# Tuning a nanobody against a bacterial thioesterase

A tryptophan stands out on one face of this thioesterase from Gammaproteobacteria. It sits on a β-strand, near a helix and both ends of the protein chain. That patch was the site for a nanobody, which was mutated step by step, each mutant built on the current lead. Nothing was measured in a lab: every structure and outcome was a computer prediction.

Target sequence: MYSQTIQPRFNETDALGHINNTVVAAWFEGCRDPLFRLFTPELNPAQWRLILAKFSVEFHAELFYGEPVEIRTWVSRVGTSSFDVSQQAWQLGKHCASGVAVMVHYDFNAKQSAALTETLKAQLLAL

Starting nanobody: QVQLQESGGGLVQAGGSLRLSCAASGNTFSTYNMGWYRQAPGKEREFVAAISGDGSAVYADSVKGRFTISRDNAKNTVYLQMNSLKPEDTAVYYCASEGYSYWGQGTQVTVSS

Numbering runs sequentially along each chain, with no antibody scheme, and all mutations were in the binder.

In the starting model, binder T31 and N33 in CDR1 lay against target W74 and L125, respectively. CDR2 followed the target strand from S76 to V78, and G99 in CDR3 hydrogen-bonded to target A126. Framework residues F47 and K64 met the target helix.

## 1. Positions 28 and 54

T to D at position 28, with D to P at position 54, was a predicted gain for binding. In CDR1, D28 grazed target R72, a complementary charge, where threonine had made no lasting contact. In CDR2, P54 rested on target S76, whereas aspartate had rested on R77, and binder S56 stopped packing against target V78. Either mutation could have been responsible, and both passed into the current lead.

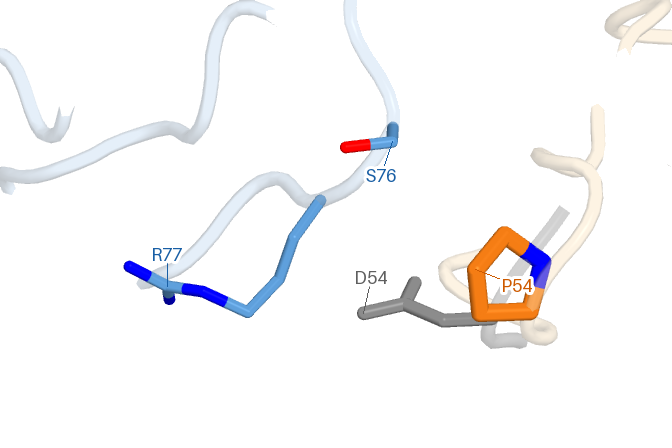
D to P at position 54, with the old side chain gray, the new one orange, and target S76 and R77 blue. These views use one predicted model apiece and draw its polar contacts as dashes; only those that persist from model to model count as bonds in the text.

## 2. Positions 31 and 58

With T to E at position 31 and V to L at position 58, the nanobody was predicted to bind far more loosely. Binder T31 had leaned on target W74 and hydrogen-bonded to it through the backbone, while V58 in CDR2 had nestled against target K121, A122 and L125. The mutant could not be placed reliably, perhaps because of the added charge or bulk, and was dropped.

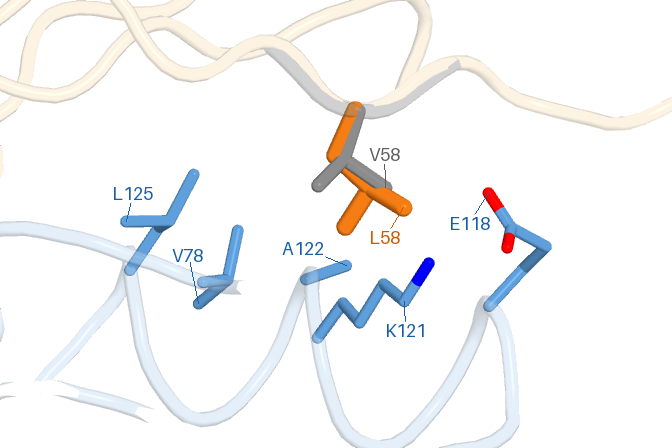
V to L at position 58, overlaid on the earlier pose near target K121, A122 and L125.

## 3. Positions 32 and 98

After Y to W at position 32 and E to P at position 98, the complex was predicted to form about as readily. Binder W32 lost the tyrosine's contact with target M1, while P98 touched target A126 as glutamate had. Neither original side chain seemed essential, and the current lead stayed.

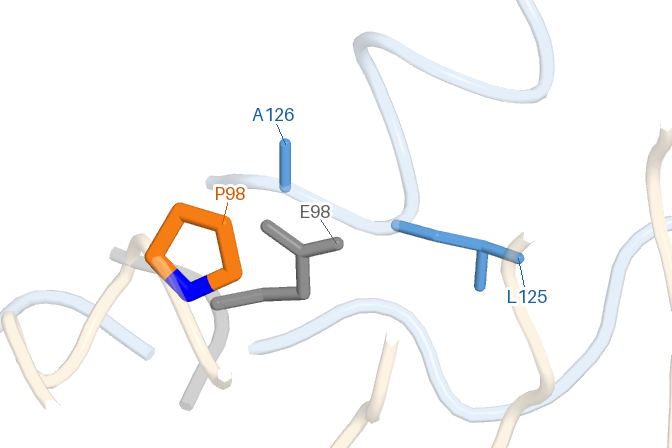
E to P at position 98, beside target L125 and A126.

## 4. Positions 31, 55 and 99

Under T to R at position 31, G to D at position 55 and G to A at position 99, predicted affinity went down sharply. Binder T31 and G99 had held target W74 and A126, while G55 had no regular partner. No dependable pose emerged to show which mutation mattered, and none was kept.

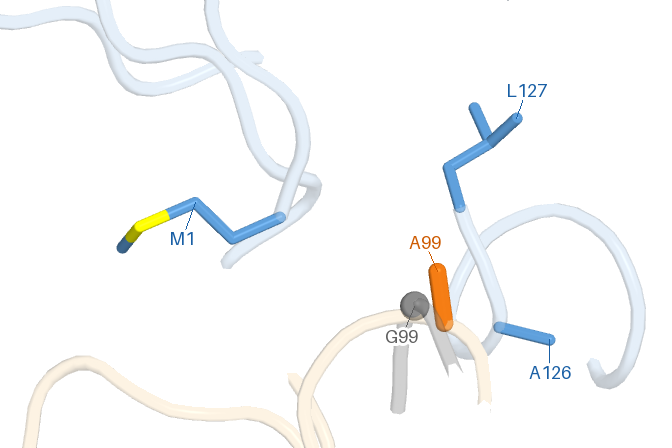
G to A at position 99, overlaid on the earlier pose near target M1, A126 and L127.

## 5. Positions 54 and 100

P to D at position 54, with Y to H at position 100, was computed to be roughly binding-neutral. D54 returned to target R77, and binder S56 regained its packing on target V78, but binder S52 and V58 lost theirs on target S76 and L125. Neither residue at 100 engaged the target consistently. Proline therefore looked dispensable, though the current lead was unchanged.

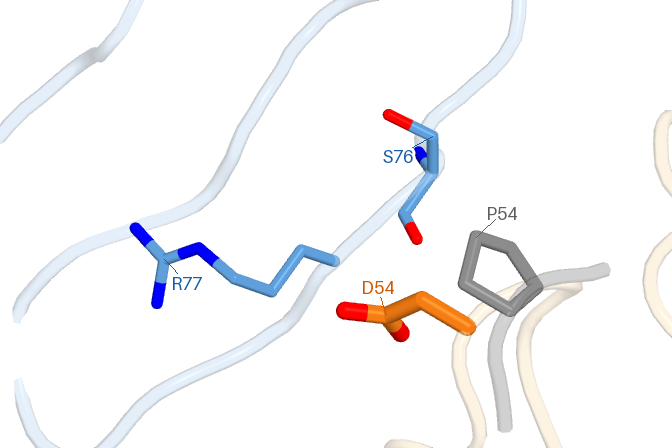
P to D at position 54, beside target S76 and R77.

## 6. Positions 98 and 99

With E to D at position 98 and G to V at position 99, the nanobody was expected to bind much more loosely. Both original residues had contacted target A126, the glycine through a hydrogen bond between backbones. Branched valine may have disfavored the loop shape behind that bond, though there was no trustworthy pose to check. The mutant was set aside.

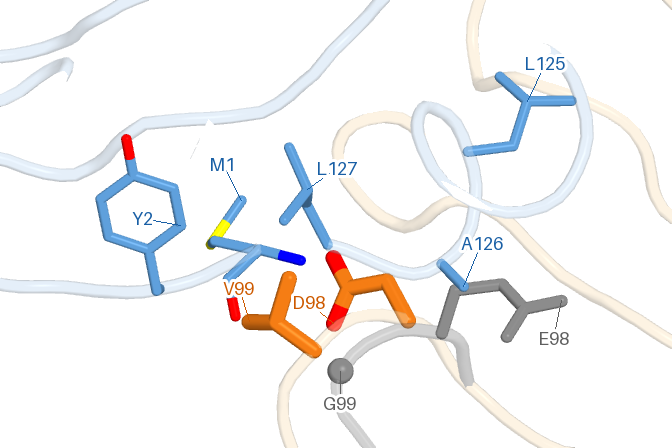
E to D at position 98 and G to V at position 99, overlaid on the earlier pose near target L125, A126 and L127.

## 7. Positions 33 and 58

Upon N to L at position 33 and V to W at position 58, the modelled complex formed far less readily. Binder N33 had hydrogen-bonded to the backbone of target V75 and L125, bridging strand and helix as a leucine side chain cannot. Tryptophan may also have crowded the helix where valine had fitted. The pose was uncertain, and the current lead stood.

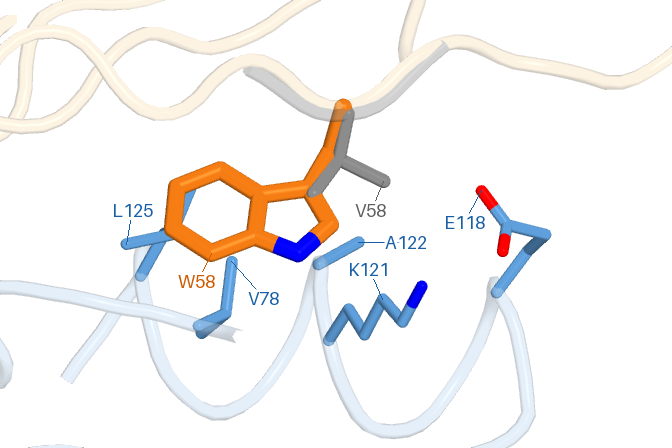
V to W at position 58, overlaid on the earlier pose near target K121, A122 and L125.

## 8. Positions 56 and 58

S to W at position 56, with V to I at position 58, was a large predicted loss for binding. Binder S56 had lain against target R77 and hydrogen-bonded to the backbone of target V78, with binder V58 on the helix nearby. Both replacements were larger, which suggested crowding. The mutant had no convincing placement and was discarded.

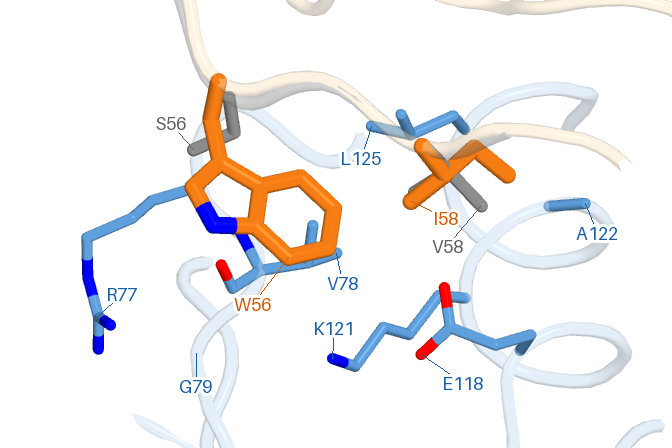
S to W at position 56 and V to I at position 58, overlaid on the earlier pose near target R77, V78, K121 and A122.

## 9. Positions 31 and 99

Under T to R at position 31 and G to A at position 99, computed affinity fell steeply. The contacts with target W74 and A126 gave way to an unresolved pose. This was mutant 4 without its change at 55, so the pair sufficed for the loss, although their separate shares remained unknown. Neither was retained.

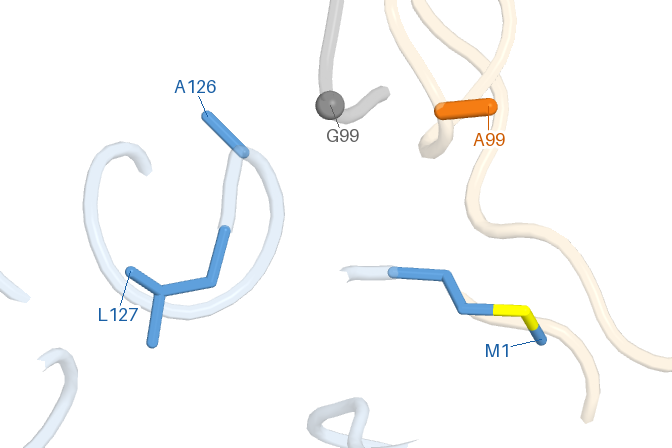
G to A at position 99, superimposed on the earlier pose beside target M1, A126 and L127.

## 10. Positions 53, 98 and 100

With G to S at position 53, E to N at position 98 and Y to R at position 100, predicted binding was far looser. Of the original residues, only E98 had a steady contact, with target A126. The mutant could not be positioned with confidence, and the old contacts did not explain so large an effect. The current lead remained.

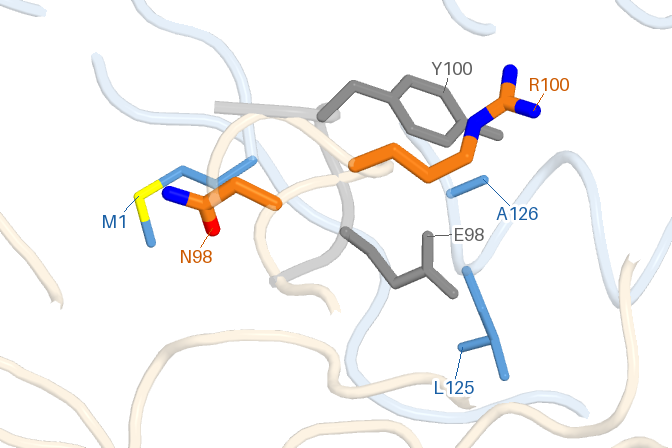
E to N at position 98 and Y to R at position 100, overlaid on the earlier pose near target M1, L125 and A126.

## 11. Positions 33, 56 and 98

After N to R at position 33, S to N at position 56 and E to R at position 98, the complex was expected to form much less readily. Binder N33 and S56 had gripped the target backbone, and E98 had touched target A126. Longer side chains plausibly spoiled that close fit, but no clear pose was found. The mutant went no further.

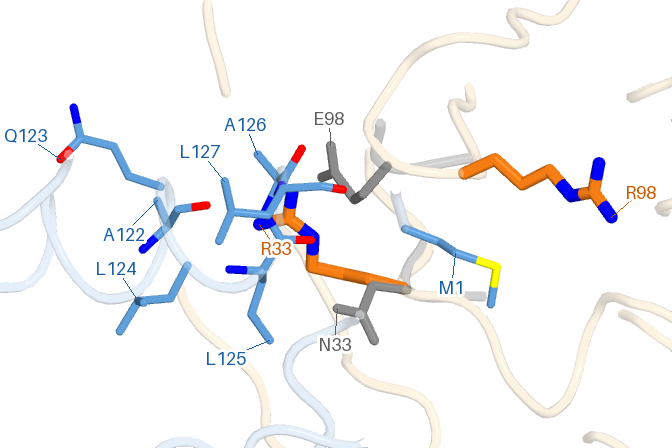
N to R at position 33 and E to R at position 98, overlaid on the earlier pose near target L125 and A126.

## 12. Positions 33 and 99

Under N to F at position 33 and G to D at position 99, predicted affinity dropped heavily. Phenylalanine could not supply asparagine's hydrogen bonds to target V75 and L125, and aspartate may have obstructed the backbone's approach to target A126. The binding geometry was left undefined, and both mutations were rejected.

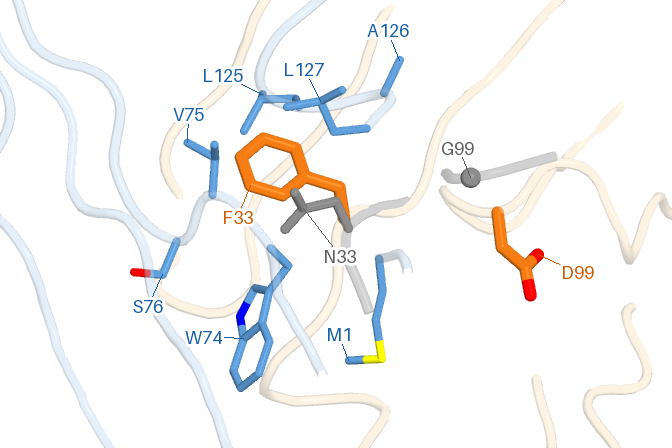
N to F at position 33 and G to D at position 99, overlaid on the earlier pose near target V75, L125 and A126.

## 13. Positions 52 and 56

S to G at position 52, with S to H at position 56, was a major loss for modelled binding. These CDR2 serines had hydrogen-bonded to the backbone of target S76 and V78. Removing their hydroxyls probably loosened the loop from the strand, though no reliable pose confirmed it. The current lead kept its serines.

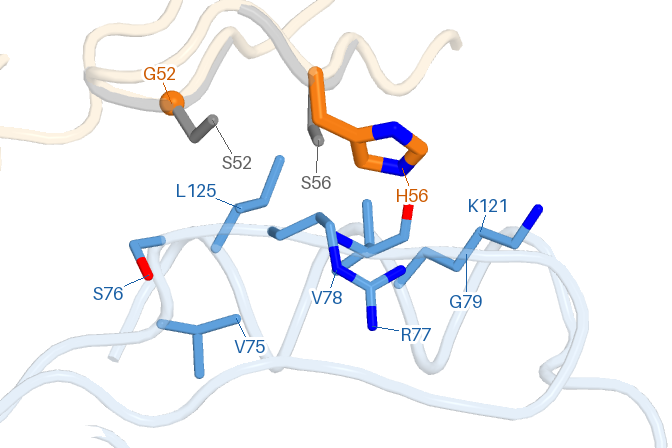
S to G at position 52 and S to H at position 56, overlaid on the earlier pose near target S76, R77 and V78.

## 14. Positions 53, 54 and 98

With G to S at position 53, P to G at position 54 and E to L at position 98, the nanobody was predicted to bind more tightly. S53 gained a hydrogen bond to target W74. G54, which has the backbone NH that proline lacks, bonded to the backbone of target S76. Nonpolar L98 reached target L125 as well as A126.

Nearby, binder S52 replaced A50 and V58 against target L125, and binder S56 again packed against target V78. No single mutation could claim the gain, and this mutant became the current lead.

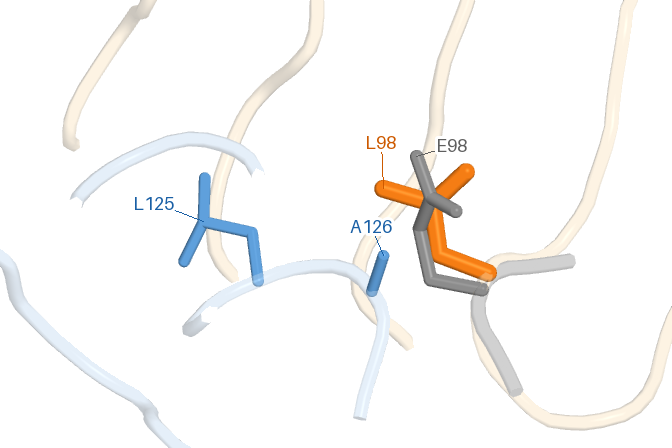
E to L at position 98, beside target L125 and A126.

## 15. Positions 51 and 53

Upon I to L at position 51 and S to E at position 53, the modelled complex formed far less readily. L51 lost isoleucine's faint contact with target L125. E53 still hydrogen-bonded to target W74 and now pressed against target W74 and S76, but binder T31 lost its hold on the tryptophan. The longer glutamate may have displaced CDR1. The mutant was dropped.

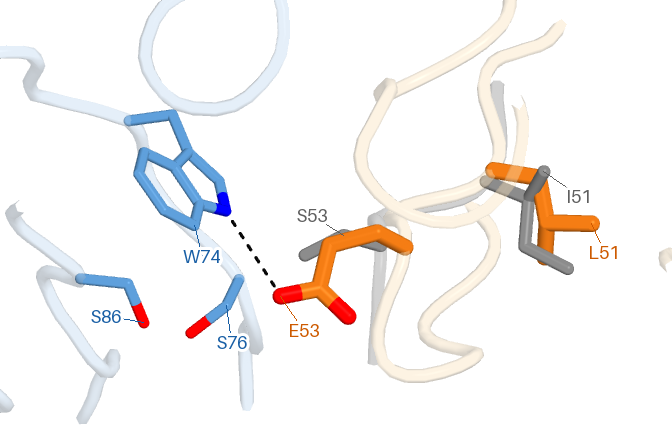
I to L at position 51 and S to E at position 53, with target W74, S76 and S86.

## 16. Positions 31, 33 and 54

Under T to V at position 31, N to M at position 33 and G to L at position 54, expected affinity went far down. The original residues had hydrogen-bonded along target W74, V75 and S76, and the mutant had no credible pose. Losing the amide at 33 or adding bulk at 54 seemed likelier causes than the similarly sized valine. Nothing was carried forward.

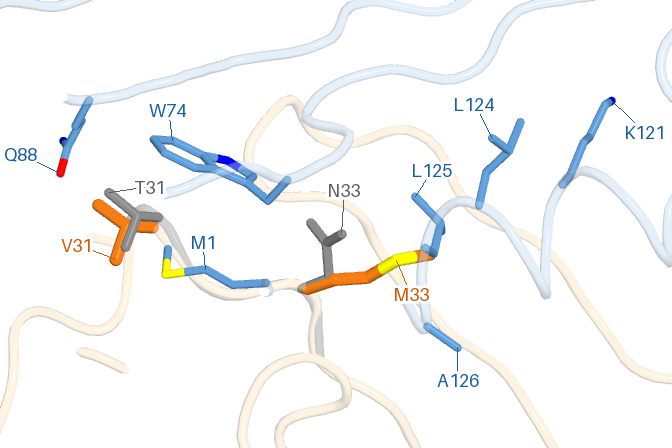
T to V at position 31 and N to M at position 33, overlaid on the earlier pose near target W74 and L125.

## 17. Positions 31 and 32

T to I at position 31, with Y to R at position 32, was a predicted gain for binding. I31 preserved the packing and backbone hydrogen bond with target W74 and also reached target M1, which R32, unlike tyrosine, did not engage. A branched, nonpolar side chain plausibly suited those greasy neighbors, though its effect was not isolated. Both mutations entered the current lead.

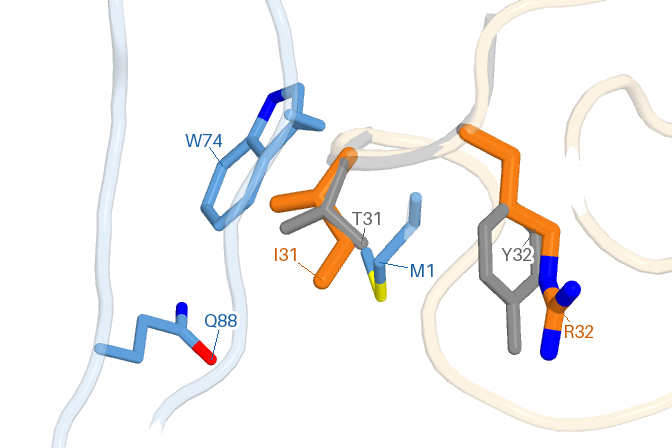
T to I at position 31 and Y to R at position 32, with target M1, W74 and Q88.

## 18. Positions 31 and 99

With I to T at position 31 and G to Y at position 99, the nanobody was predicted to bind much more loosely. T31 held target W74 but lost M1. Y99 lay against target M1 and L127, giving up the backbone bond to A126, and binder V58 slipped off target A122. Threonine had served in earlier leads, so tyrosine was the stronger suspect. Neither was kept.

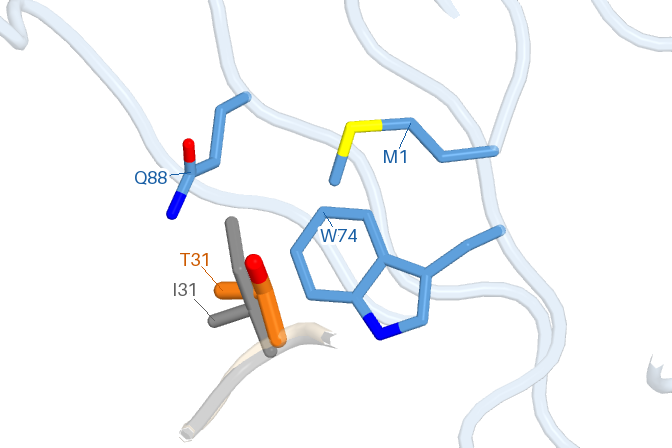
I to T at position 31, with target M1, W74 and Q88.

## What this target wants from a binder

Mutant 17 was the best design overall, with predicted binding far better than the start. It carried D28, I31, R32, S53, G54 and L98.

Final nanobody: QVQLQESGGGLVQAGGSLRLSCAASGNDFSIRNMGWYRQAPGKEREFVAAISSGGSAVYADSVKGRFTISRDNAKNTVYLQMNSLKPEDTAVYYCASLGYSYWGQGTQVTVSS

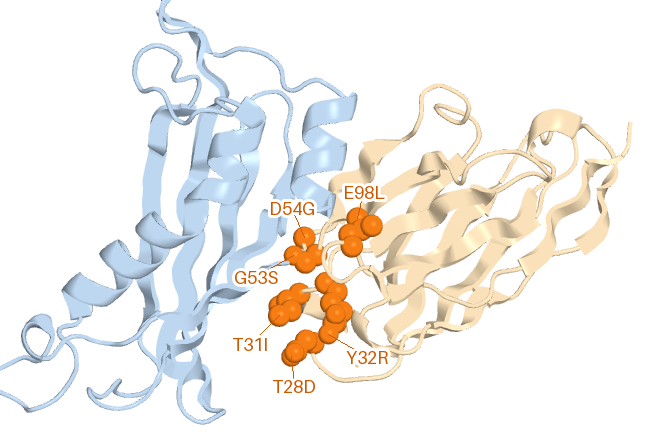
The final complex, with the target pale blue, the binder pale orange, and side chains that differ from the start as orange spheres.

The predictions favored small polar side chains that hydrogen-bond to the target's backbone: binder N33 between strand and helix, and S52 and S56 along the strand. Glycines at 54 and 99 added bonds from the binder's own backbone, and S53 bonded to target W74.

Around these, the favored design placed nonpolar side chains: I31 on target M1 and W74, L98 on target L125 and A126, and F47 and V58 on the helix. Binder D28 and K64 formed salt bridges with target R72 and E118, respectively. Binder position 32 tolerated varied side chains.

The predictions argued against replacing binder N33, S56, V58 or G99, and against long, charged residues at 31 or 53. Every such mutant fared far worse, although each carried other mutations too, so these cautions rest on combinations.